# A nanobody against aconitate hydratase B

Our target is aconitate hydratase B from Gammaproteobacteria, possibly a single domain of it: MLKEYRKHVAERAAEGIAPKPLDANQMAALVELLKNPPAGEEEFLLDLLTNRVPPGVDEAAYVKAGFLAAVAKGEAKSPLLTPEKAIELLGTMQGGYNIHPLIDALDDAKLAPIAAKALSHTLLMFDNFYDVEESESR

We start from this nanobody, numbered sequentially along the chain: QVQLQESGGGLVQAGGSLRLSCAASGSISGIVLTGWYRQAPGKEREFVAAIRRGGLTEYADSVKGRFTISRDNAKNTVYLQMNSLKPEDTAVYYCAVLVRNDRVSNYWGQGTQVTVSS

In silico complex, binder last:
């Protein structure tokens, strides 16, 4: 996955265009790599997780939100992510997959401040997102 | 369903104070977060302040230290105390709630106008 995606990034950069975001299969592969990072790949894995996943209603976003929720609950582990960082990243998502995990985090004393801040801004983002979400939430 | 009624807006001189109220009615037991948002003419709606069940608060940087959000559980009302008001605070202020029951939903009030004159 990483070698192929690096090649893709380089090809797109040569054309002056952004790389394609990860699909759901690539995101699932990224999750396994985040749990057991190859030496020297740590920054690239975090960059992919943070910046190369569709933030909305794509299946890749669902996979990302599920993994971040599991990290926040202590059900999954990555040497690269704290539960606090997982909640922060959930807060950057726009498609609604982040909402239940963020609400669950309100019950955890150390995560609750981060989750409350994220949810306050998520309400605002939902207004900007409703046309796409209403179509798909049926 | 949740119904929200904002009140307390008006005209005030710079440096003055107002207190906004957001009264909630209906199926209110599932409210997990209440927030204040504002929209100035020609601008997008922006976050102002929020309070969660349990009392934790968050503020936008532009209002921190000047605005205070609080809740009266007996009245199902959230307040926004706005001190040291500036002309830049002029906007329609909206109350919003996040509700978790079987599903997650949000509800918005109709807004109250705040005008700060110099």
């Amino acid at each position: 996955m990483l070698k192929e995606y690096r090649k893709h990034v380089a090809e797109r950069a040569a054309e002056g265009i952004a790389p394609k975001p990860l699909d759901a299969n690539q995101m699932a592969a990224l999750v396994e790599l985040l749990k057991n990072p190859p030496a020297g790949e740590e920054e690239f894995l975090l960059d992919l997780l943070t910046n190369r996943v569709p933030p909305g209603v794509d299946e890749a976003a669902y996979v990302k939100a599920g993994f971040l929720a599991a990290v926040a609950k202590g059900e999954a582990k990555s040497p690269l992510l704290t539960p606090e960082k997982a909640i922060e990243l959930l807060g950057t998502m726009q498609g609604g997959y982040n909402i239940h995990p963020l609400i669950d985090a309100l019950d955890d004393a150390k995560l609750a401040p981060i989750a409350a801040k994220a949810l306050s801004h998520t309400l605002l983002m939902f207004d900007n997102f409703y046309d796409v979400e209403e179509s798909e939430s049926r | 369903q949740v119904q929200l009624q904002e009140s307390g807006g008006g005209l005030v001189q710079a440096g003055g104070s107002l207190r906004l109220s957001c009264a909630a009615s209906g199926s209110i037991s599932g409210i997990v977060l209440t927030g204040w948002y504002r929209q100035a003419p020609g601008k997008e709606r922006e976050f102002v302040a929020a309070i969660r069940r349990g009392g934790l608060t968050e503020y936008a940087d532009s209002v921190k230290g000047r605005f205070t959000i609080s809740r009266d559980n007996a009245k199902n009302t959230v307040y926004l105390q706005m001190n040291s008001l500036k002309p830049e605070d002029t906007a329609v202020y909206y109350c919003a709630v996040l509700v978790r029951n079987d599903r997650v939903s949000n509800y918005w009030g109709q807004g109250t106008q705040v005008t700060v004159s110099s």

Every structure and every effect on binding here is computed, not measured.

## The binder's CDR loops

We begin with V104I in the binder's CDR3. The starting design has no reliable pose, so Val104 has no known partners. Our calculations indicate that the substitution disfavors complex formation. The variant has no reliable pose either, leaving no contacts to explain why, and the starting design remains the current lead.

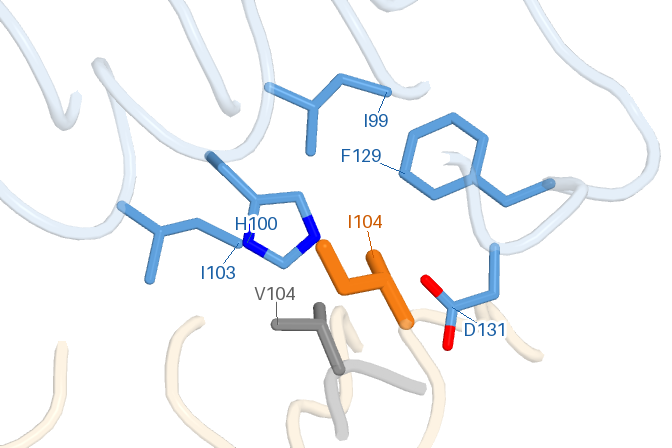
V104I near target Ile99, His100 and Ile103, with the old side chain gray, the new one orange and target residues blue. In every panel, a dashed line is a polar contact in that particular model; only those that persist from model to model count as bonds in the text.

Next come E58Y in CDR2 and N101S and R103G in CDR3, again at positions without known contacts. Against the target, this variant is predicted to perform worse than the current lead. Its placement is still uncertain, and we keep none of the three.

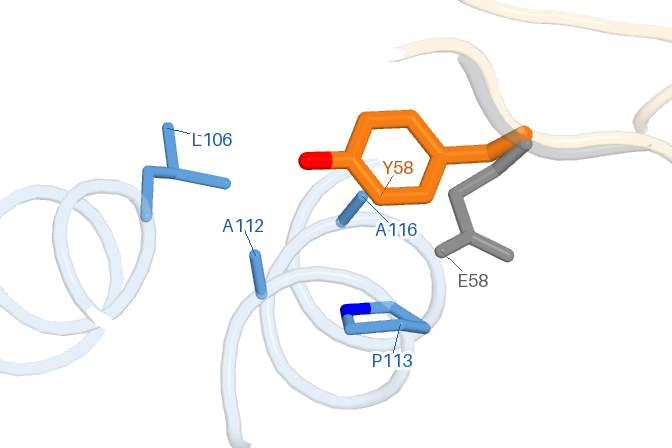
E58Y near target Leu106, Ala112, Pro113 and Ala116, with the old binder laid onto the new pose.

Now take L33E in CDR1, R52F in CDR2 and S105Y in CDR3, where the old residues likewise have no known partners. Predicted binding gets far better, and this becomes the current lead. A pose emerges: Phe52 rests against target Leu106, Ala116, Leu119 and Ser120, Glu33 meets target Leu119 and Leu123, and Tyr105 grazes target Phe129 and Tyr130. An aromatic ring plausibly suits that largely nonpolar helical patch better than a charged arginine, but the three substitutions share the credit.

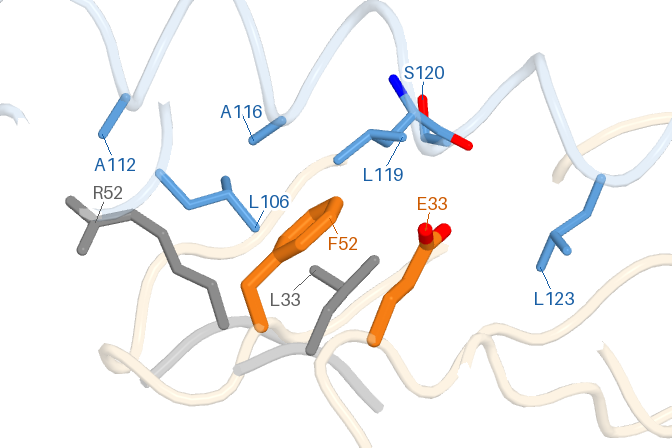
R52F and L33E with target Leu106, Ala116, Leu119, Ser120 and Leu123.

## CDR2 and CDR3 at the helices and the adjoining loop

F52H changes only that ring, which lies on target Leu106, Ala116, Leu119 and Ser120. Once it is made, the modelled interaction is severely undermined, so we keep phenylalanine. His52 retains Leu106 and Ala116 but loses Leu119 and Ser120, while binder Leu56 picks up target Pro113. A smaller, more polar ring probably covers this patch poorly.

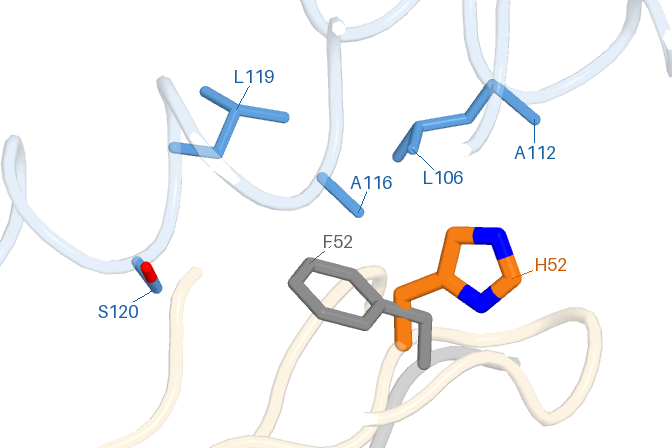
F52H with target Leu106, Ala116, Leu119 and Ser120.

N106G removes a CDR3 side chain. Binder Asn106 touches target Leu123 and hydrogen-bonds to the backbone of target Phe126. If I had to sum up the prediction in a word, it'd be better, and N106G joins the current lead. Gly106 only brushes Leu123, and the hydrogen bond is gone, so the contacts don't explain the gain. Perhaps glycine lets the loop settle more comfortably.

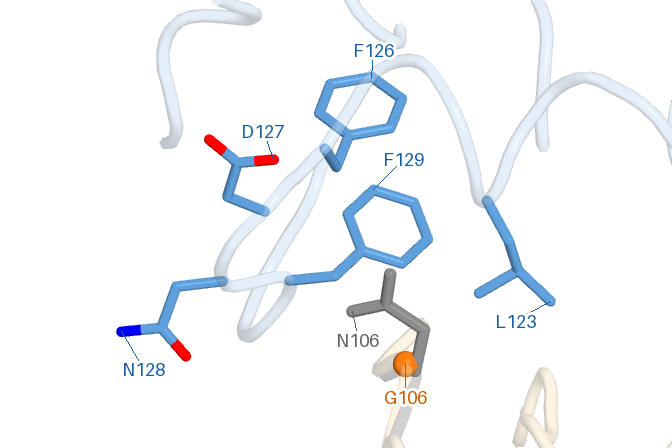
N106G with target Leu123, Phe126 and Asp127.

Consider F52L, L98I and Y105V together. Phe52 covers its helical patch, Leu98 in CDR3 lightly touches target Ile103, Leu119 and Leu123, and Tyr105 now leans on target Asp131. Our calculations indicate that the combination strongly disfavors complex formation, and we drop it. The pose becomes unreliable. Losing the ring at 52 is a plausible cause, though nothing here isolates it.

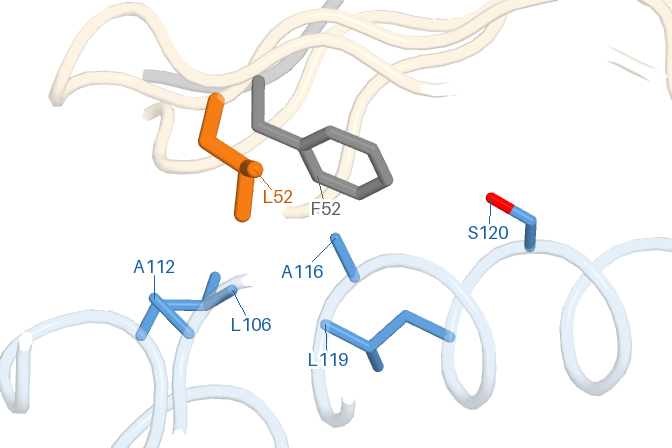
F52L with target Leu106, Ala116, Leu119 and Ser120.

D102F, R103K and Y105T all lie in CDR3. Binder Asp102 grazes target His100, Arg103 grazes His100 and Glu134, and Tyr105 rests on Asp131. This variant is predicted to perform on par with the current lead, which stays. Phe102 still skims His100, while Lys103 meets target Glu133 and Thr105 just reaches it. Such different side chains faring alike suggests a tolerant edge of the interface.

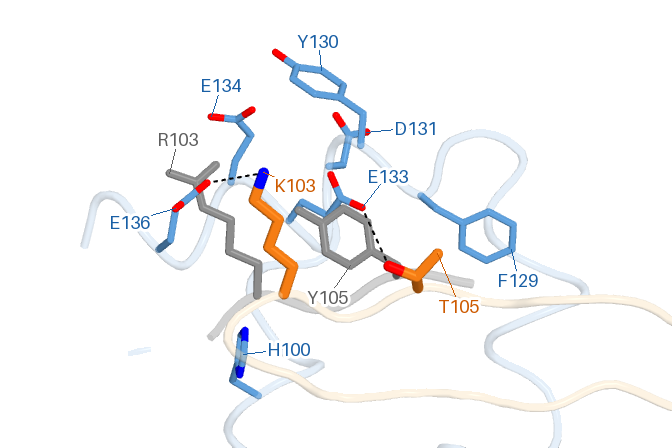
R103K and Y105T with target His100, Asp131, Glu133 and Glu134.

Now for V32K, L98T and G106F. Val32 in CDR1 sits against target Ile103, Leu98 skims Ile103, Leu119 and Leu123, and Gly106 skims Leu123. Predicted binding gets far worse, and the variant is set aside. Lys32 keeps Ile103, Thr98 loses Leu119, and Phe106 spreads over target Ile99, Leu123 and Phe126. So extra contact is no guarantee. Charge or polarity beside nonpolar residues may cost something, as may bulk at binder position 106.

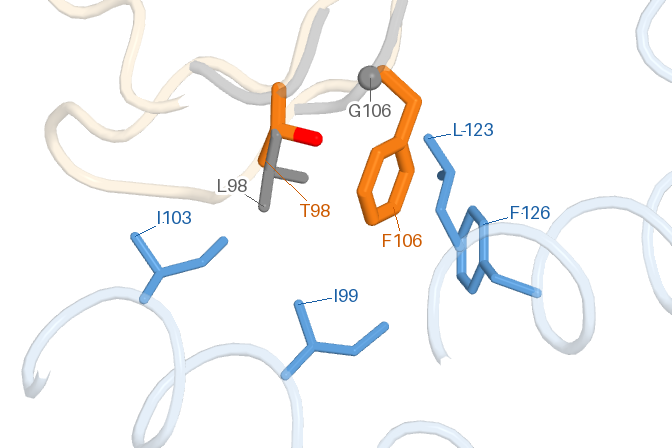
G106F and L98T with target Ile99, Ile103, Leu123 and Phe126, the old binder laid onto the new pose.

## Binder positions 56 and 104

L56I alters a CDR2 leucine lying against target Ala112 and Pro113. Once it is made, the predicted interaction is preserved, and the current lead stands. Ile56 keeps Ala112 and gives up Pro113, a contact that apparently matters little.

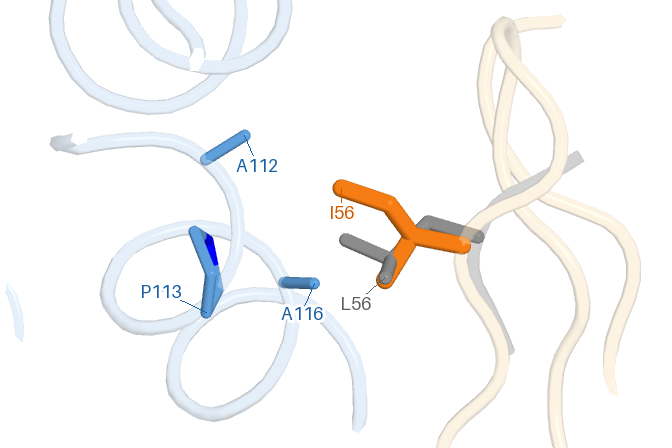
L56I with target Ala112, Pro113 and Ala116.

V104A trims a binder valine nestled against target Ile99, His100 and Ile103. In a word, the prediction is neutral, and valine stays. Ala104 makes only light contact with target Ile99, His100, Phe129 and Val132, so close packing here seems dispensable.

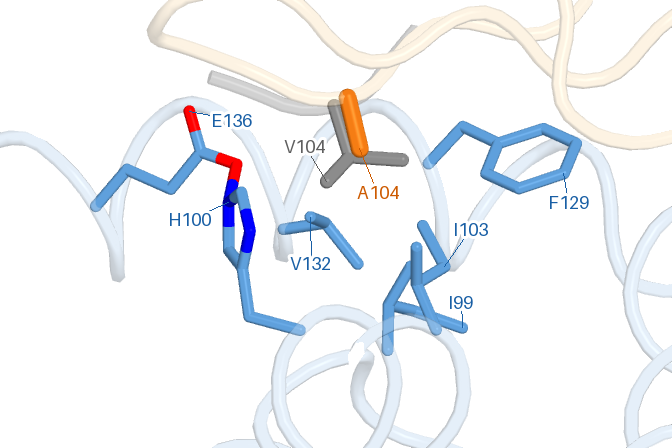
V104A with target Ile99, His100, Ile103, Phe129 and Val132.

V104I returns, this time on the current lead, where valine meets those same target residues. Our calculations indicate that it is neutral toward complex formation, so we don't adopt it. Ile104 contacts target Ile99, His100, Val132 and Glu133, and forms a backbone-to-backbone hydrogen bond with Val132. The same substitution fared worse in the starting design, so its effect appears to depend on the surrounding sequence.

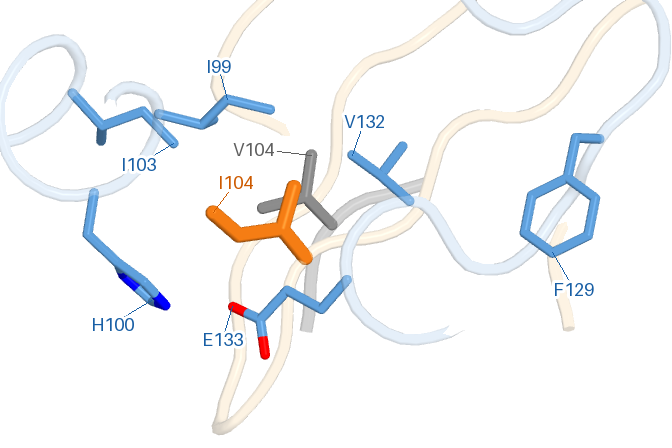
V104I with target Ile99, His100, Val132 and Glu133.

## The loops along the target's helical face

Next we combine F52L, L98F and R100F. Phe52 occupies its patch, and Leu98 skims target Ile103, Leu119 and Leu123. Binder Arg100, in CDR3, lies along target His100 and Ile103, hydrogen-bonding to His100 and forming a salt bridge with Asp104. The variant is predicted to perform far worse than the current lead, and we discard it.

The pose shifts. Leu52 holds only Ala116 and Leu119, Phe98 meets target Leu123 and Asp127, and Phe100 lies on Ile99, His100 and Ile103 without the polar bonds. Binder Glu33 and Val104 now press on Leu123, and Gly106 hydrogen-bonds to Asp127, but framework Tyr37 and Phe47 lose their packing against target Leu123 and His121, respectively. The new contacts seem a poor trade, though we can't apportion the blame.

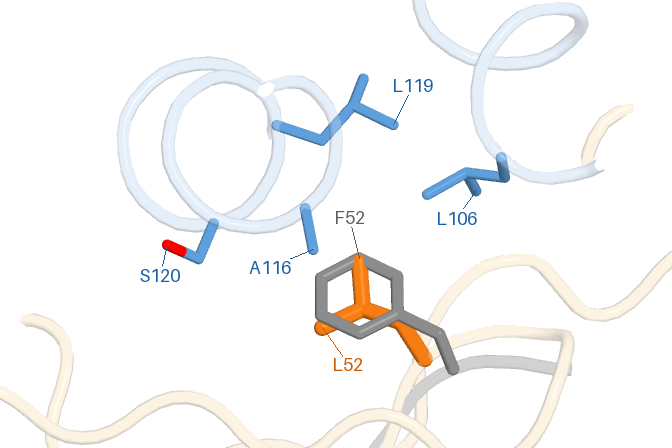
F52L with target Leu106, Ala116, Leu119 and Ser120.

Now, when it comes to E33Q, F52L and Y105F, Glu33 starts out grazing target Leu119 and Ser120, Phe52 covers its patch, and Tyr105 rests on target Asp131. Predicted binding gets far worse, and the current lead stays. Gln33 hydrogen-bonds to the Ser120 backbone, Phe105 brushes target Val132, and Leu52 keeps only Leu106 and Ala116. Since position 105 has tolerated threonine, I suspect position 52, although E33Q could contribute.

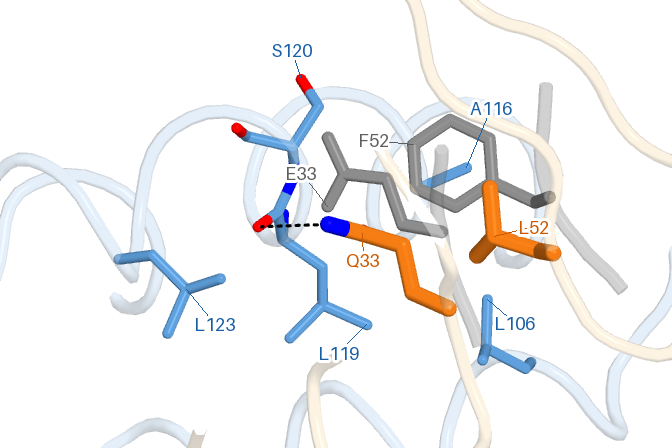
F52L and E33Q with target Leu106, Ala116, Leu119 and Ser120.

Take V32G, V97P and L98Y. Val32 contacts target Ile103, Val97 in CDR3 just reaches Leu123, and Leu98 lightly touches both, along with Leu119. Once these are made, the modelled interaction is badly undermined, and we keep none. No dependable pose remains. Glycine removes a side chain, proline constrains the backbone and tyrosine adds bulk, and any of these might upset the loops.

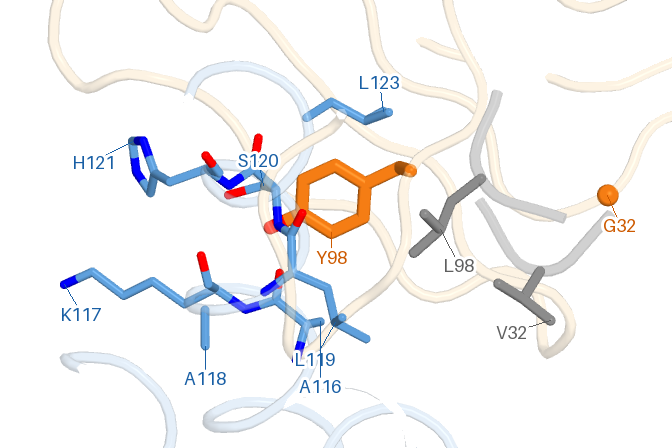
L98Y and V32G near target Leu119, Ser120 and Leu123, with the variant laid onto the earlier design's pose.

A96M, L98D and R100Y change CDR3, where Ala96 grazes target Leu123, Leu98 skims the nonpolar surface, and Arg100 bonds to target His100 and Asp104. The prediction, in brief, is far worse, so this variant goes too. Again the binder cannot be placed reliably. A carboxylate beside nonpolar residues and the loss of the salt bridge are both plausible costs.

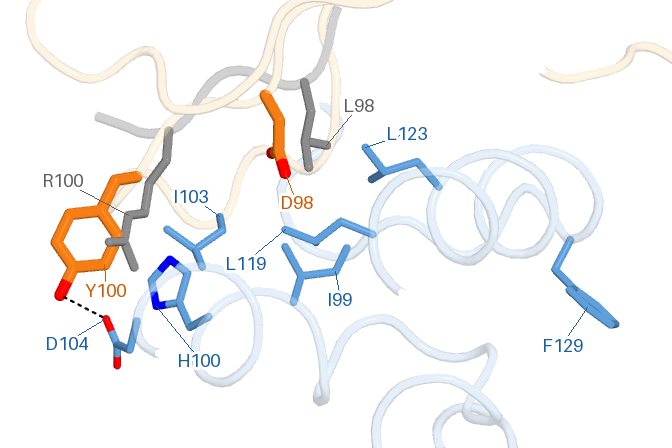
R100Y and L98D with target His100, Ile103, Asp104, Leu119 and Leu123.

## Side chains of CDR2 and the CDR3 tip

We turn to R53K, R103K and Y105W. Arg53 in CDR2 forms a salt bridge with target Asp107, Arg103 grazes target His100 and Glu134, and Tyr105 contacts Asp131. Our calculations indicate that the set is neutral toward complex formation, leaving the current lead in place. None of the new residues holds a steady target contact, so even this salt bridge looks expendable.

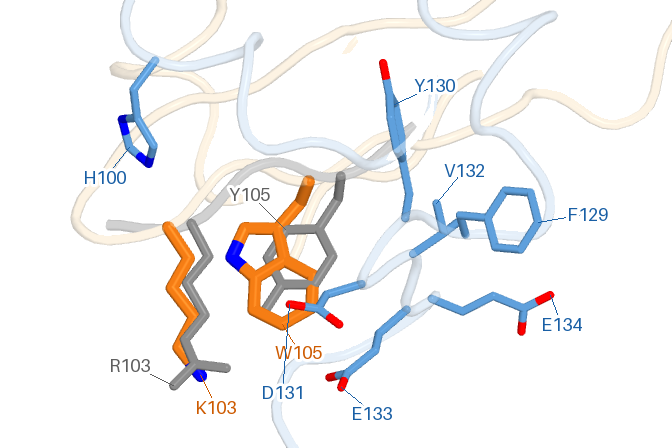
Y105W and R103K with target His100, Asp131 and Glu134.

R103G, on its own, removes the side chain that brushes target His100 and Glu134. It is predicted to perform on par with the current lead, which we retain. Gly103 has no lasting contact with the target, suggesting that the arginine adds little.

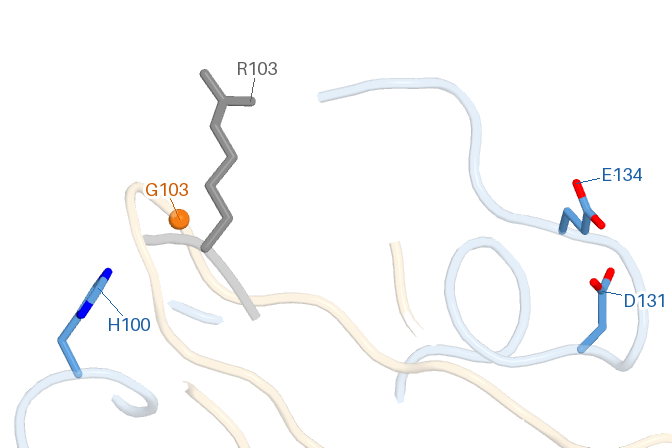
R103G with target His100, Asp131 and Glu134.

F52V puts a small branched side chain in place of the ring on target Leu106, Ala116, Leu119 and Ser120. Predicted binding gets worse, and phenylalanine stays. Val52 keeps only Leu106 and Ala116, while binder Glu33 gains a hydrogen bond to the Ser120 backbone. Histidine lost the same contacts and fared worse still, suggesting that both reach and nonpolar character count.

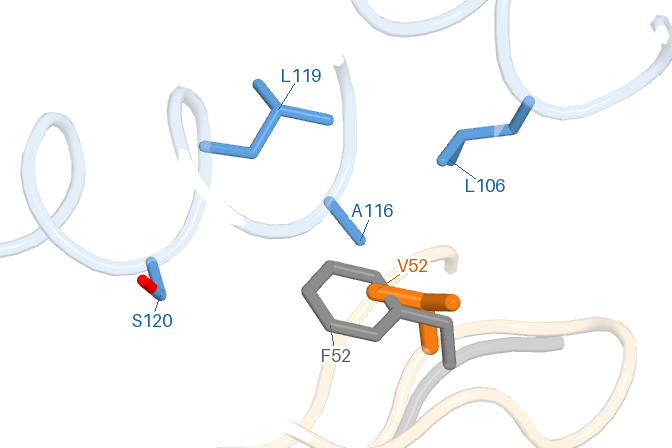
F52V with target Leu106, Ala116, Leu119 and Ser120.

## The whole interface

The best design carries L33E, R52F, S105Y and N106G. It is predicted to bind far better than the start, with moderate confidence in the modelled interface.

Here is its sequence: QVQLQESGGGLVQAGGSLRLSCAASGSISGIVETGWYRQAPGKEREFVAAIFRGGLTEYADSVKGRFTISRDNAKNTVYLQMNSLKPEDTAVYYCAVLVRNDRVYGYWGQGTQVTVSS

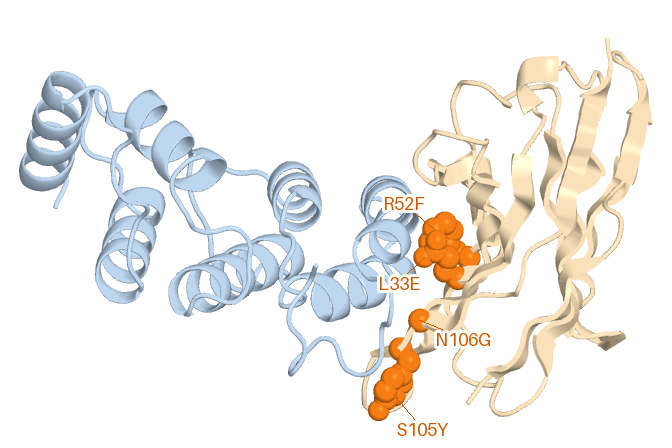
The final complex, with the target pale blue, the binder pale orange and the side chains that differ from the start as orange spheres.

So what does this target want? Above all, the predictions favor a large, nonpolar ring at binder position 52, covering target Leu106, Ala116, Leu119 and Ser120. They also favor glycine over asparagine at binder position 106.

The modelled interface also draws on framework residues, which were never varied. Binder Tyr37, Arg45, Phe47 and Trp108 together cover target Ser120, His121, Leu123 and Leu124, with Tyr37 hydrogen-bonding to the Ser120 backbone.

The predictions support keeping nonpolar Val32 and Leu98 beside target Ile103, and Arg100 paired with target His100 and Asp104, although these were changed only in combinations. Binder positions 53, 56 and 102 to 105 look more forgiving once the pose is established. What the predictions disfavor is a smaller or more polar residue at 52 and, less certainly, remodelling the binder's CDR3 from 96 to 100 or adding bulk at 106.